Target, a HicB-like antitoxin domain-containing protein from Chloroflexota: MDRMAVATGLKYPAIIDGELGGYGVIIPDIPGVCGAMGDTVDEALTNAEEVLKIFVELIEADGGVVPPPSDPATLELEPGEMIAYVPLRVTAPTA

Starting antibody Fv, heavy and light chains: VH: EVQLVESGGGLVQPGGSLRLSCAASGYLSSRDDINWVRQAPGKGLEWVGWIYVGTGFTTYAADFKRRFTFSLDTSKSTAYLQMNSLRAEDTAVYYCAKPLYDPGPNSGGFFVWGQGTLVTVSS VL: DIQLTQSPSSLSASVGDRVTITCSASQDVPSTYNWYQQKPGKAPKVLIYFTNHLQSGVPSRFSGSGSGTDFTLTISSLQPEDFATYYCQQSYVIFITFGQGTKVEIK

The predicted pose of the binder on its target:
Amino acid sequence: MDRMAVATGLKYPAIIDGELGGYGVIIPDIPGVCGAMGDTVDEALTNAEEVLKIFVELIEADGGVVPPPSDPATLELEPGEMIAYVPLRVTAPTA
Amino acid sequence: EVQLVESGGGLVQPGGSLRLSCAASGYLSSRDDINWVRQAPGKGLEWVGWIYVGTGFTTYAADFKRRFTFSLDTSKSTAYLQMNSLRAEDTAVYYCAKPLYDPGPNSGGFFVWGQGTLVTVSS
Amino acid sequence: DIQLTQSPSSLSASVGDRVTITCSASQDVPSTYNWYQQKPGKAPKVLIYFTNHLQSGVPSRFSGSGSGTDFTLTISSLQPEDFATYYCQQSYVIFITFGQGTKVEIK
Repeated sequence: MDRMAVATGLKYPAIIDGELGGYGVIIPDIPGVCGAMGDTVDEALTNAEEVLKIFVELIEADGGVVPPPSDPATLELEPGEMIAYVPLRVTAPTA
Repeated sequence: EVQLVESGGGLVQPGGSLRLSCAASGYLSSRDDINWVRQAPGKGLEWVGWIYVGTGFTTYAADFKRRFTFSLDTSKSTAYLQMNSLRAEDTAVYYCAKPLYDPGPNSGGFFVWGQGTLVTVSS
Repeated sequence: DIQLTQSPSSLSASVGDRVTITCSASQDVPSTYNWYQQKPGKAPKVLIYFTNHLQSGVPSRFSGSGSGTDFTLTISSLQPEDFATYYCQQSYVIFITFGQGTKVEIK
């Protein structure tokens, strides 16, 4: 049973890597974003949004501190990599 | 090609402390995560946790969160595992390991491993 | 917490046999799965990543398959050098879980 995800206004710079049929998304500010992949760029970014949401919710539930988004100008890209943004959404809190 | 070498293992008494090092032979990328995996004699692999080079963020498996601490010295390309309040059941070979980042998705698989360092906790 | 259960825990087989090792996750979550081979006194090495992608240099007799919670490593024709312990591994967001291992002994 899933609750509605709510926009936070934050977005994380991301790196898209791969080619048609095998794209992945790297969010340099967020460690271990496994499963953020897809056959298309749009699918990979959609999955990255879900993985980011889960990561943040897990860390905050444990009382930890989520790394803030960094400036994309500081990213070091490998050949063939593209920049994108992944918005952070969270499950709406229960009153 | 990055190689990992663990050091600092040895014999220690219960309740003691020990610091392990994981030295990389080359450049560690800000995208690298350095994982610690241990293996007790005759037993399977057990993930201890990891440290993210880019931010210093740490994640621990639940059993280790209170006694083990990771740190990183990026100027030396070296990760550290500080172990405190050691117990006999902490006797194991300790590996450091990392994924390769590369054009393409990250599987979370550890493609680079050190050869391990033995920690023996015994009276 | 997610648990990975491998089956069998050990097996004996003859050279040329087809060997199948299974790995079952306790929950169906978005994750990736990898397989390792470990020989005595050595660090593990990746055989299969992303369920079914064969690592460079790994013989084609190794293959992986699966979806949901059930995953399989297959050795189509066992060779003497395949005498080892095999581990499955799940990566779920930031957490890593290993199966308990399957020891393959050659008769």

The site on the target spans strands (Ile15 to Asp17, Gly24 to Ile26), a loop running through Pro31, Cys34 and Met37, a helical face bearing Ile54, Phe55 and Ile59, and the acidic Glu76 and Glu81. Antibody residues are labelled heavy or light and numbered sequentially along each chain; all others belong to the target. Every structure and binding outcome here is computed rather than measured. Each candidate changes the parent sequence, the best design so far.

## Candidate 1

Heavy Asn106, in CDR-H3, grazes Cys34. Does Asn106Met leave affinity intact?

Prediction: Yes, it is about the same. Methionine packs against Gly24 and light Tyr92 against Ile54, but heavy Pro105 loses Met37, so the differences may cancel.

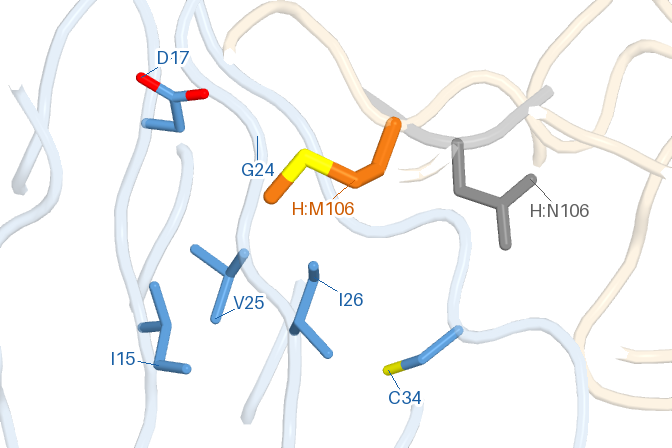
Heavy Asn106Met near Gly24, Ile26 and Cys34, with the old side chain gray, the new one orange and target residues blue. Each close-up shows one of several predicted models, with close polar atoms joined by dashes; the description keeps to bonds found in a majority of the models.

## Candidate 2

Heavy Arg31, in CDR-H1, forms a salt bridge with Glu81 and a hydrogen bond to the Glu76 backbone. How would Arg31Leu change the interaction?

Prediction: It would weaken it greatly. No reliable binding arrangement emerges. Leucine's side chain offers neither charge nor hydrogen bonds, so a polar anchor is probably lost.

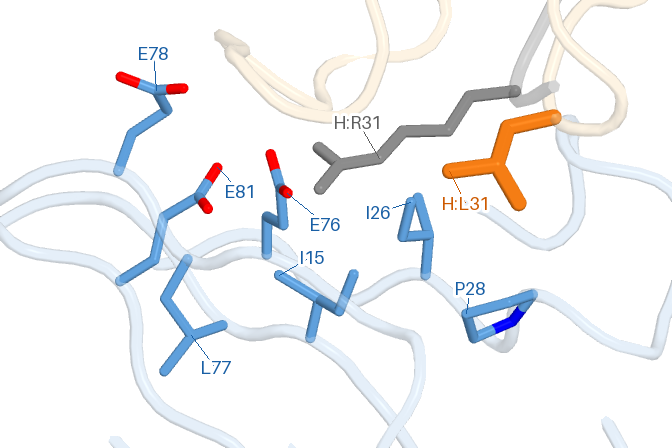
Heavy Arg31Leu with Ile26, Glu76 and Glu81.

## Candidate 3

Heavy Phe57, in CDR-H2, rests against Pro31, Phe55, Ile59 and Pro67. Does Phe57Tyr strengthen or weaken the complex?

Prediction: Neither. Tyrosine keeps only Pro31 and Ile59, but an aromatic ring on this hydrophobic patch appears sufficient.

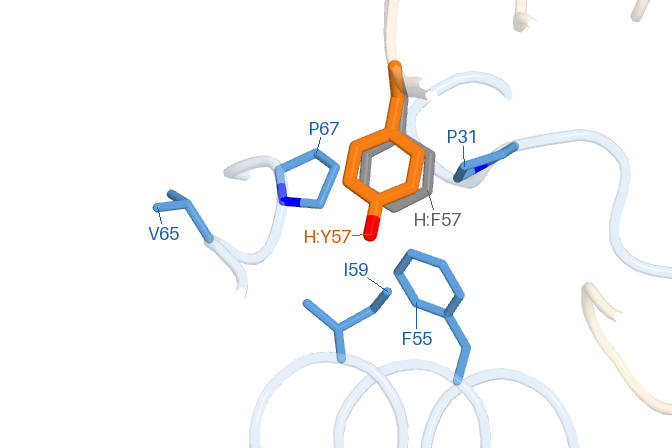
Heavy Phe57Tyr with Pro31, Phe55, Ile59 and Pro67.

## Candidate 4

Light Tyr92, in CDR-L3, brushes Ile54. What is the expected effect of Tyr92Glu?

Prediction: It should diminish binding. Glutamate only skims Leu58, and a carboxylate is probably a poor replacement for a ring beside these nonpolar helix residues.

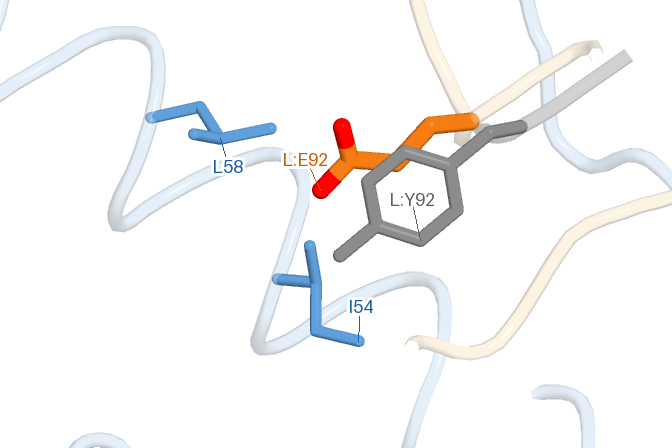
Light Tyr92Glu with Ile54 and Leu58.

## Candidate 5

Light Val93, in CDR-L3, packs against Ile54 and Phe55. If built, would the Val93Asp variant beat the parent sequence?

Prediction: Probably not; it would fall far short. The model cannot place the antibody with confidence, likely because burying a charge against hydrophobic side chains is costly.

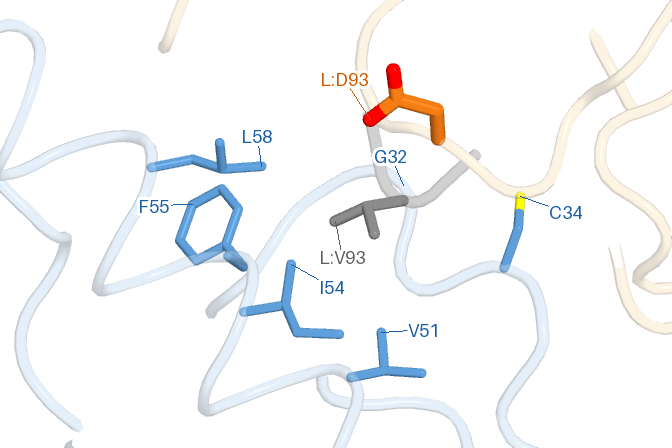
Light Val93Asp laid onto the parent's pose, with Val51, Ile54 and Phe55.

## Candidate 6

Light Tyr92 has just its faint contact with Ile54. Does Tyr92Val leave affinity intact?

Prediction: No, affinity drops. Valine makes no lasting contact, the antibody shifts, and heavy Pro105 leaves Gly24 and Met37. Since glutamate also falls short, size or ring shape may matter beyond simply being nonpolar.

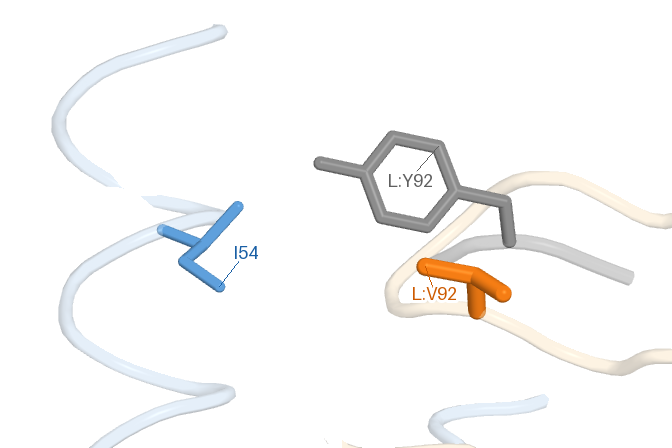
Light Tyr92Val beside Ile54.

## Candidate 7

The parent sequence still has light Tyr92 at the edge of Ile54. How would Tyr92Trp change the interaction?

Prediction: It likely wouldn't change it. Tryptophan packs on Ile54, light Thr32 reaches Met37, and light Val93 gains a backbone hydrogen bond with Cys34, while heavy Pro105 loses Met37. The three substitutions together suggest that position 92 prefers an aromatic ring.

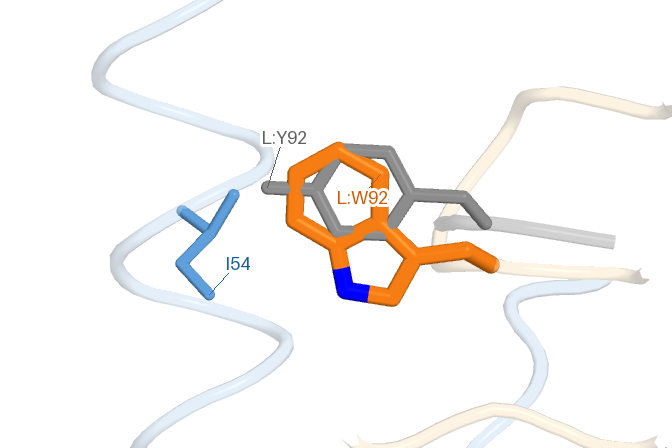
Light Tyr92Trp beside Ile54.

## Candidate 8

Heavy Gly108, in CDR-H3, lies just within reach of Cys34. Does Gly108Ile strengthen or weaken the complex?

Prediction: Neither. Isoleucine grazes Val33 and the antibody repositions. Heavy Asp33 hydrogen-bonds to the backbone of Gly32 and Val33, and heavy Pro103 meets Asp17, while heavy Pro105 loses Gly24. The bulk seems to be accommodated without net benefit.

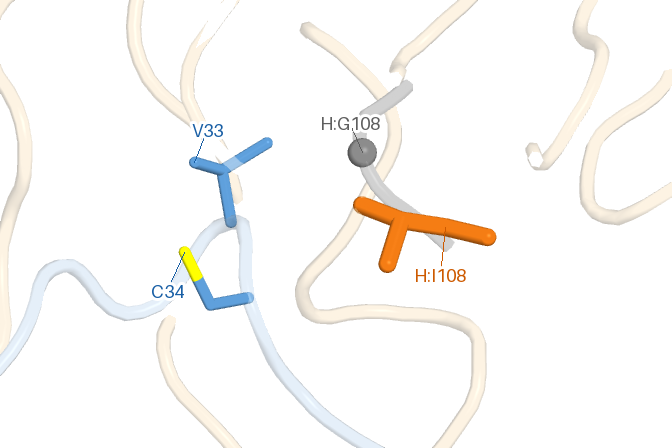
Heavy Gly108Ile with Val33 and Cys34.

## Candidate 9

Heavy Thr55, in CDR-H2, makes marginal contact with Asp29. What effect should Thr55Glu have on binding?

Prediction: It is expected to diminish binding sharply. No dependable pose is found. Repulsion between glutamate and Asp29 is a plausible cause, so even a peripheral position can be sensitive to charge.

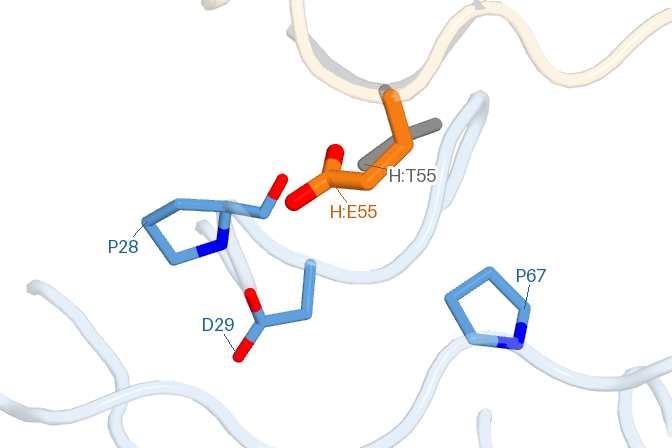
Heavy Thr55Glu laid onto the parent's pose, with Pro28, Asp29 and Pro67.

## Candidate 10

Light Ser91, in CDR-L3, sits against Cys34. Would a Ser91His variant outdo the parent sequence?

Prediction: Probably not; they would be even. Histidine keeps the Cys34 contact and light Tyr92 settles on Ile54. There seems to be room for a ring, but little reward.

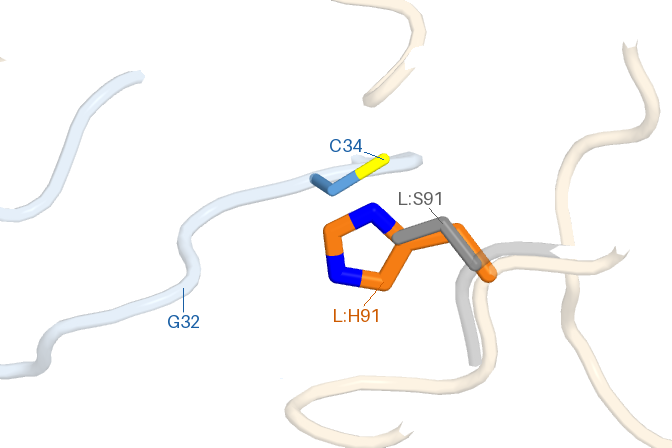
Light Ser91His with Gly32 and Cys34.

## Candidate 11

Heavy Phe57 covers Pro31, Phe55, Ile59 and Pro67. Does Phe57Glu leave affinity intact?

Prediction: No, it drops steeply. The complex has no convincing arrangement. Unlike tyrosine, glutamate removes the ring and brings a charge to a hydrophobic patch, and either could be responsible.

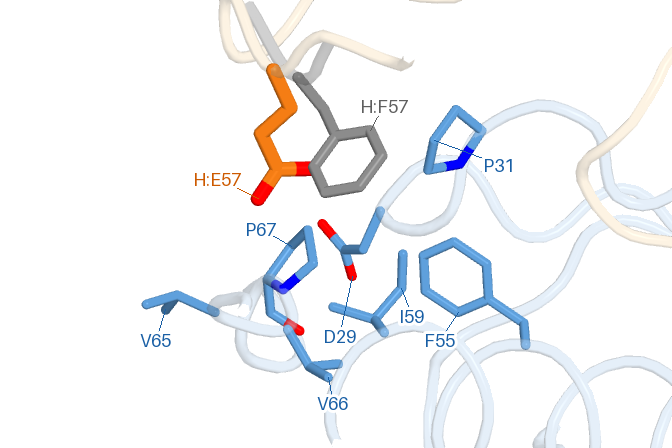
Heavy Phe57Glu laid onto the parent's pose, with Pro31, Phe55, Ile59 and Pro67.

## Candidate 12

Light Phe50, in CDR-L2, leans on Met37. How would Phe50Val change the interaction?

Prediction: It would likely make little difference. Valine still meets Met37, suggesting that a ring is unnecessary. Light Tyr92 and Ile96 gain packing on Ile54 and Val33 respectively, while heavy Tyr52 loses Pro28.

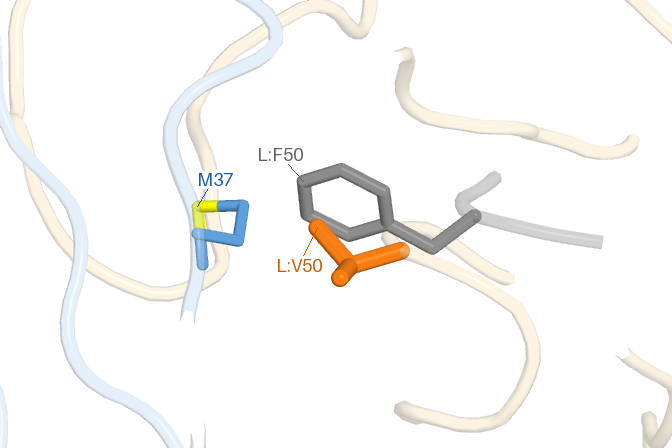
Light Phe50Val beside Met37.

## Candidate 13

Heavy Tyr101, in CDR-H3, brushes Glu78. Does Tyr101Thr strengthen or weaken the complex?

Prediction: It strengthens it, and this candidate becomes the parent sequence. Threonine itself only skims Ile26, but heavy Pro103 gains Ile15 and Ile16 as heavy Pro105 releases Gly24 and Met37. The smaller side chain may let the loop settle onto the strands, despite bringing heavy Asp102 near the like-charged Glu81.

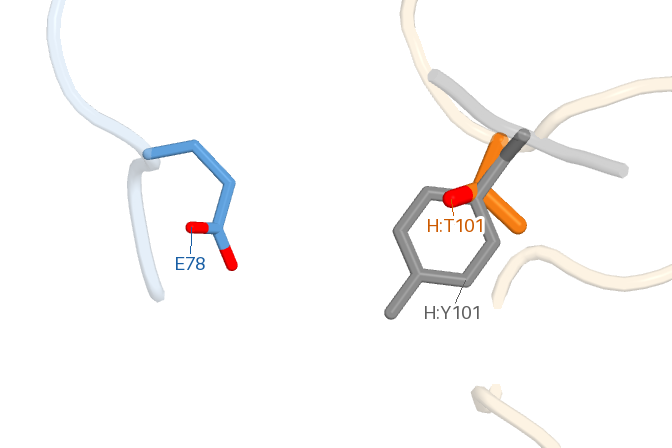
Heavy Tyr101Thr with Glu78.

## Candidate 14

In the new parent sequence, light Ser91 just grazes Val33. What is the expected effect of Ser91Phe?

Prediction: Essentially none. Phenylalanine spreads over Val33, Cys34 and Gly35, yet, as with histidine, the larger side chain brings no advantage.

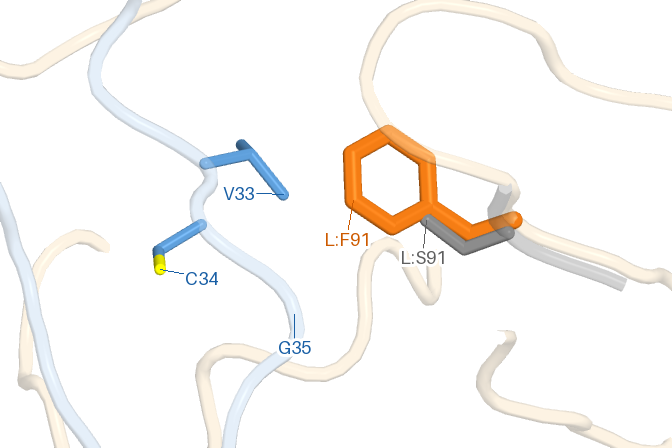
Light Ser91Phe with Val33, Cys34 and Gly35.

## Candidate 15

Light Phe50 still rests on Met37. If made, would the Phe50Leu variant bind better than the parent sequence?

Prediction: Probably not; they would be level. Leucine keeps Met37, again suggesting that various nonpolar side chains serve. Heavy Phe57 gains Pro67, heavy Pro105 gains Gly22 and Tyr23, and heavy Asp102 moves clear of Glu81, but heavy Pro103 loses Ile15 and Ile16.

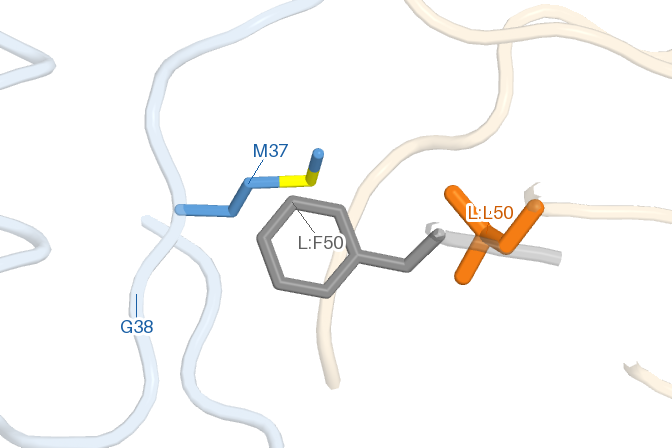
Light Phe50Leu with Met37 and Gly38.

## Candidate 16

Heavy Pro103, in CDR-H3, nestles against Ile15, Ile16, Asp17, Gly24, Val25 and Ile26. Does Pro103Tyr leave affinity intact?

Prediction: No, affinity falls. Tyrosine finds no stable contact, and heavy Asn106 loses its hydrogen bond to the Val25 backbone. Proline's compact ring probably both fits the strands and shapes the loop.

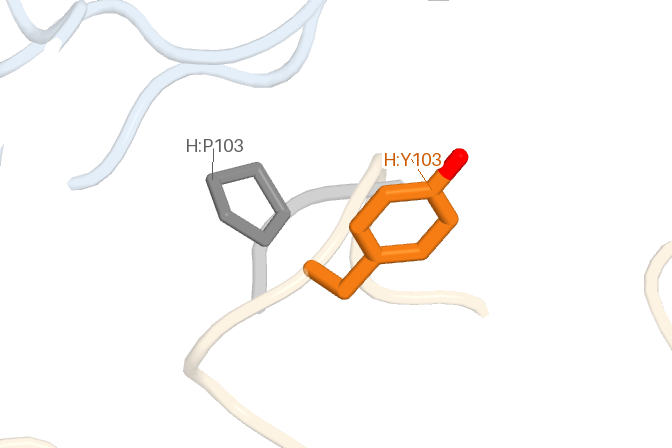
Heavy Pro103Tyr with the parent laid onto the new pose, where no target residue is near enough to draw.

## Candidate 17

Heavy Pro105, in CDR-H3, now only brushes Met37. How would Pro105His change the interaction?

Prediction: It would strengthen it, and the change joins Tyr101Thr in the parent sequence. Histidine also just brushes Met37, heavy Tyr52 loses Ile30, and heavy Asp102 no longer crowds Glu81. Less repulsion may help, but Phe50Leu gives that relief without a net gain, so the contacts do not fully explain the result.

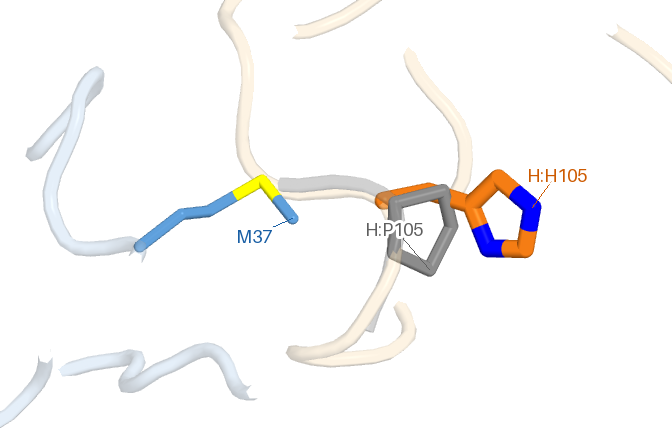
Heavy Pro105His beside Met37.

## Candidate 18

Heavy Gly104, in CDR-H3, lightly touches Asp17, Gly22, Gly24 and Met37. Does Gly104Ala strengthen or weaken the complex?

Prediction: Neither. Alanine keeps those faint contacts and adds another with Gly18. A methyl group apparently fits without contributing much, and the parent sequence stands.

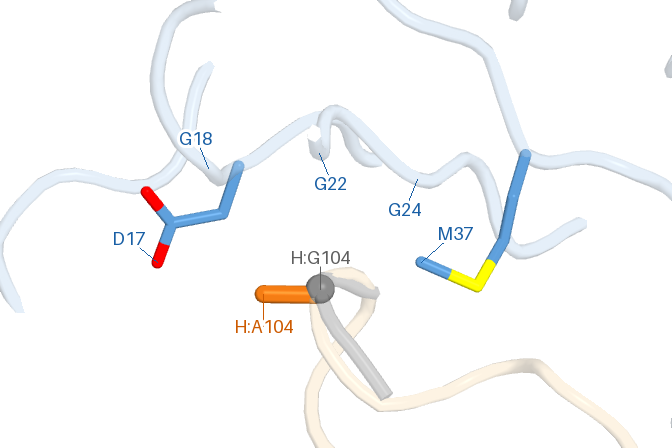
Heavy Gly104Ala with Asp17, Gly18, Gly22, Gly24 and Met37.

The best design overall is candidate 17, which carries heavy Tyr101Thr and Pro105His. It has a confidently modelled interface and is predicted to bind far better than the starting antibody.

Final sequence: VH: EVQLVESGGGLVQPGGSLRLSCAASGYLSSRDDINWVRQAPGKGLEWVGWIYVGTGFTTYAADFKRRFTFSLDTSKSTAYLQMNSLRAEDTAVYYCAKPLTDPGHNSGGFFVWGQGTLVTVSS VL: DIQLTQSPSSLSASVGDRVTITCSASQDVPSTYNWYQQKPGKAPKVLIYFTNHLQSGVPSRFSGSGSGTDFTLTISSLQPEDFATYYCQQSYVIFITFGQGTKVEIK

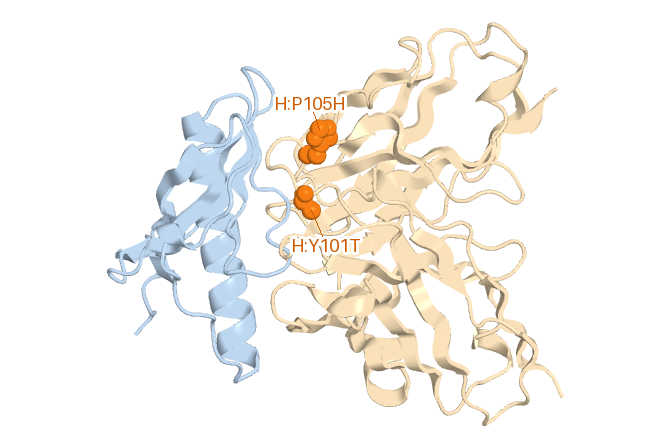
The whole final complex, with the target pale blue, the antibody pale orange and the changed side chains at heavy 101 and 105 as orange spheres.

## What this target wants

The predictions favor a positive, hydrogen-bonding side chain at heavy 31, where arginine engages Glu81 and the Glu76 backbone. They also favor nonpolar cover for Pro31 and the helix: phenylalanine or tyrosine at heavy 57, an aromatic ring at light 92, and a hydrophobic residue such as valine at light 93. Heavy Trp50 and Tyr52 on Pro31 and light Ile94 on Phe55 add to this surface, though they are untested.

In CDR-H3, the favored arrangement has Pro103 against the strands and Asn106 hydrogen-bonded to the backbone of Val25 and Gly35. Threonine at heavy 101 and histidine at heavy 105 improve predicted binding while scarcely touching the target, perhaps by adjusting the loop. Light 50 accepts phenylalanine, leucine or valine against Met37, and light 91 accepts serine, histidine or phenylalanine.

The predictions argue against acidic side chains at heavy 55 and 57 or light 92 and 93, against trading heavy Arg31 for leucine, against shrinking light 92 to valine, and against a bulky tyrosine in place of heavy Pro103. Extra contact alone is no guarantee of better predicted binding.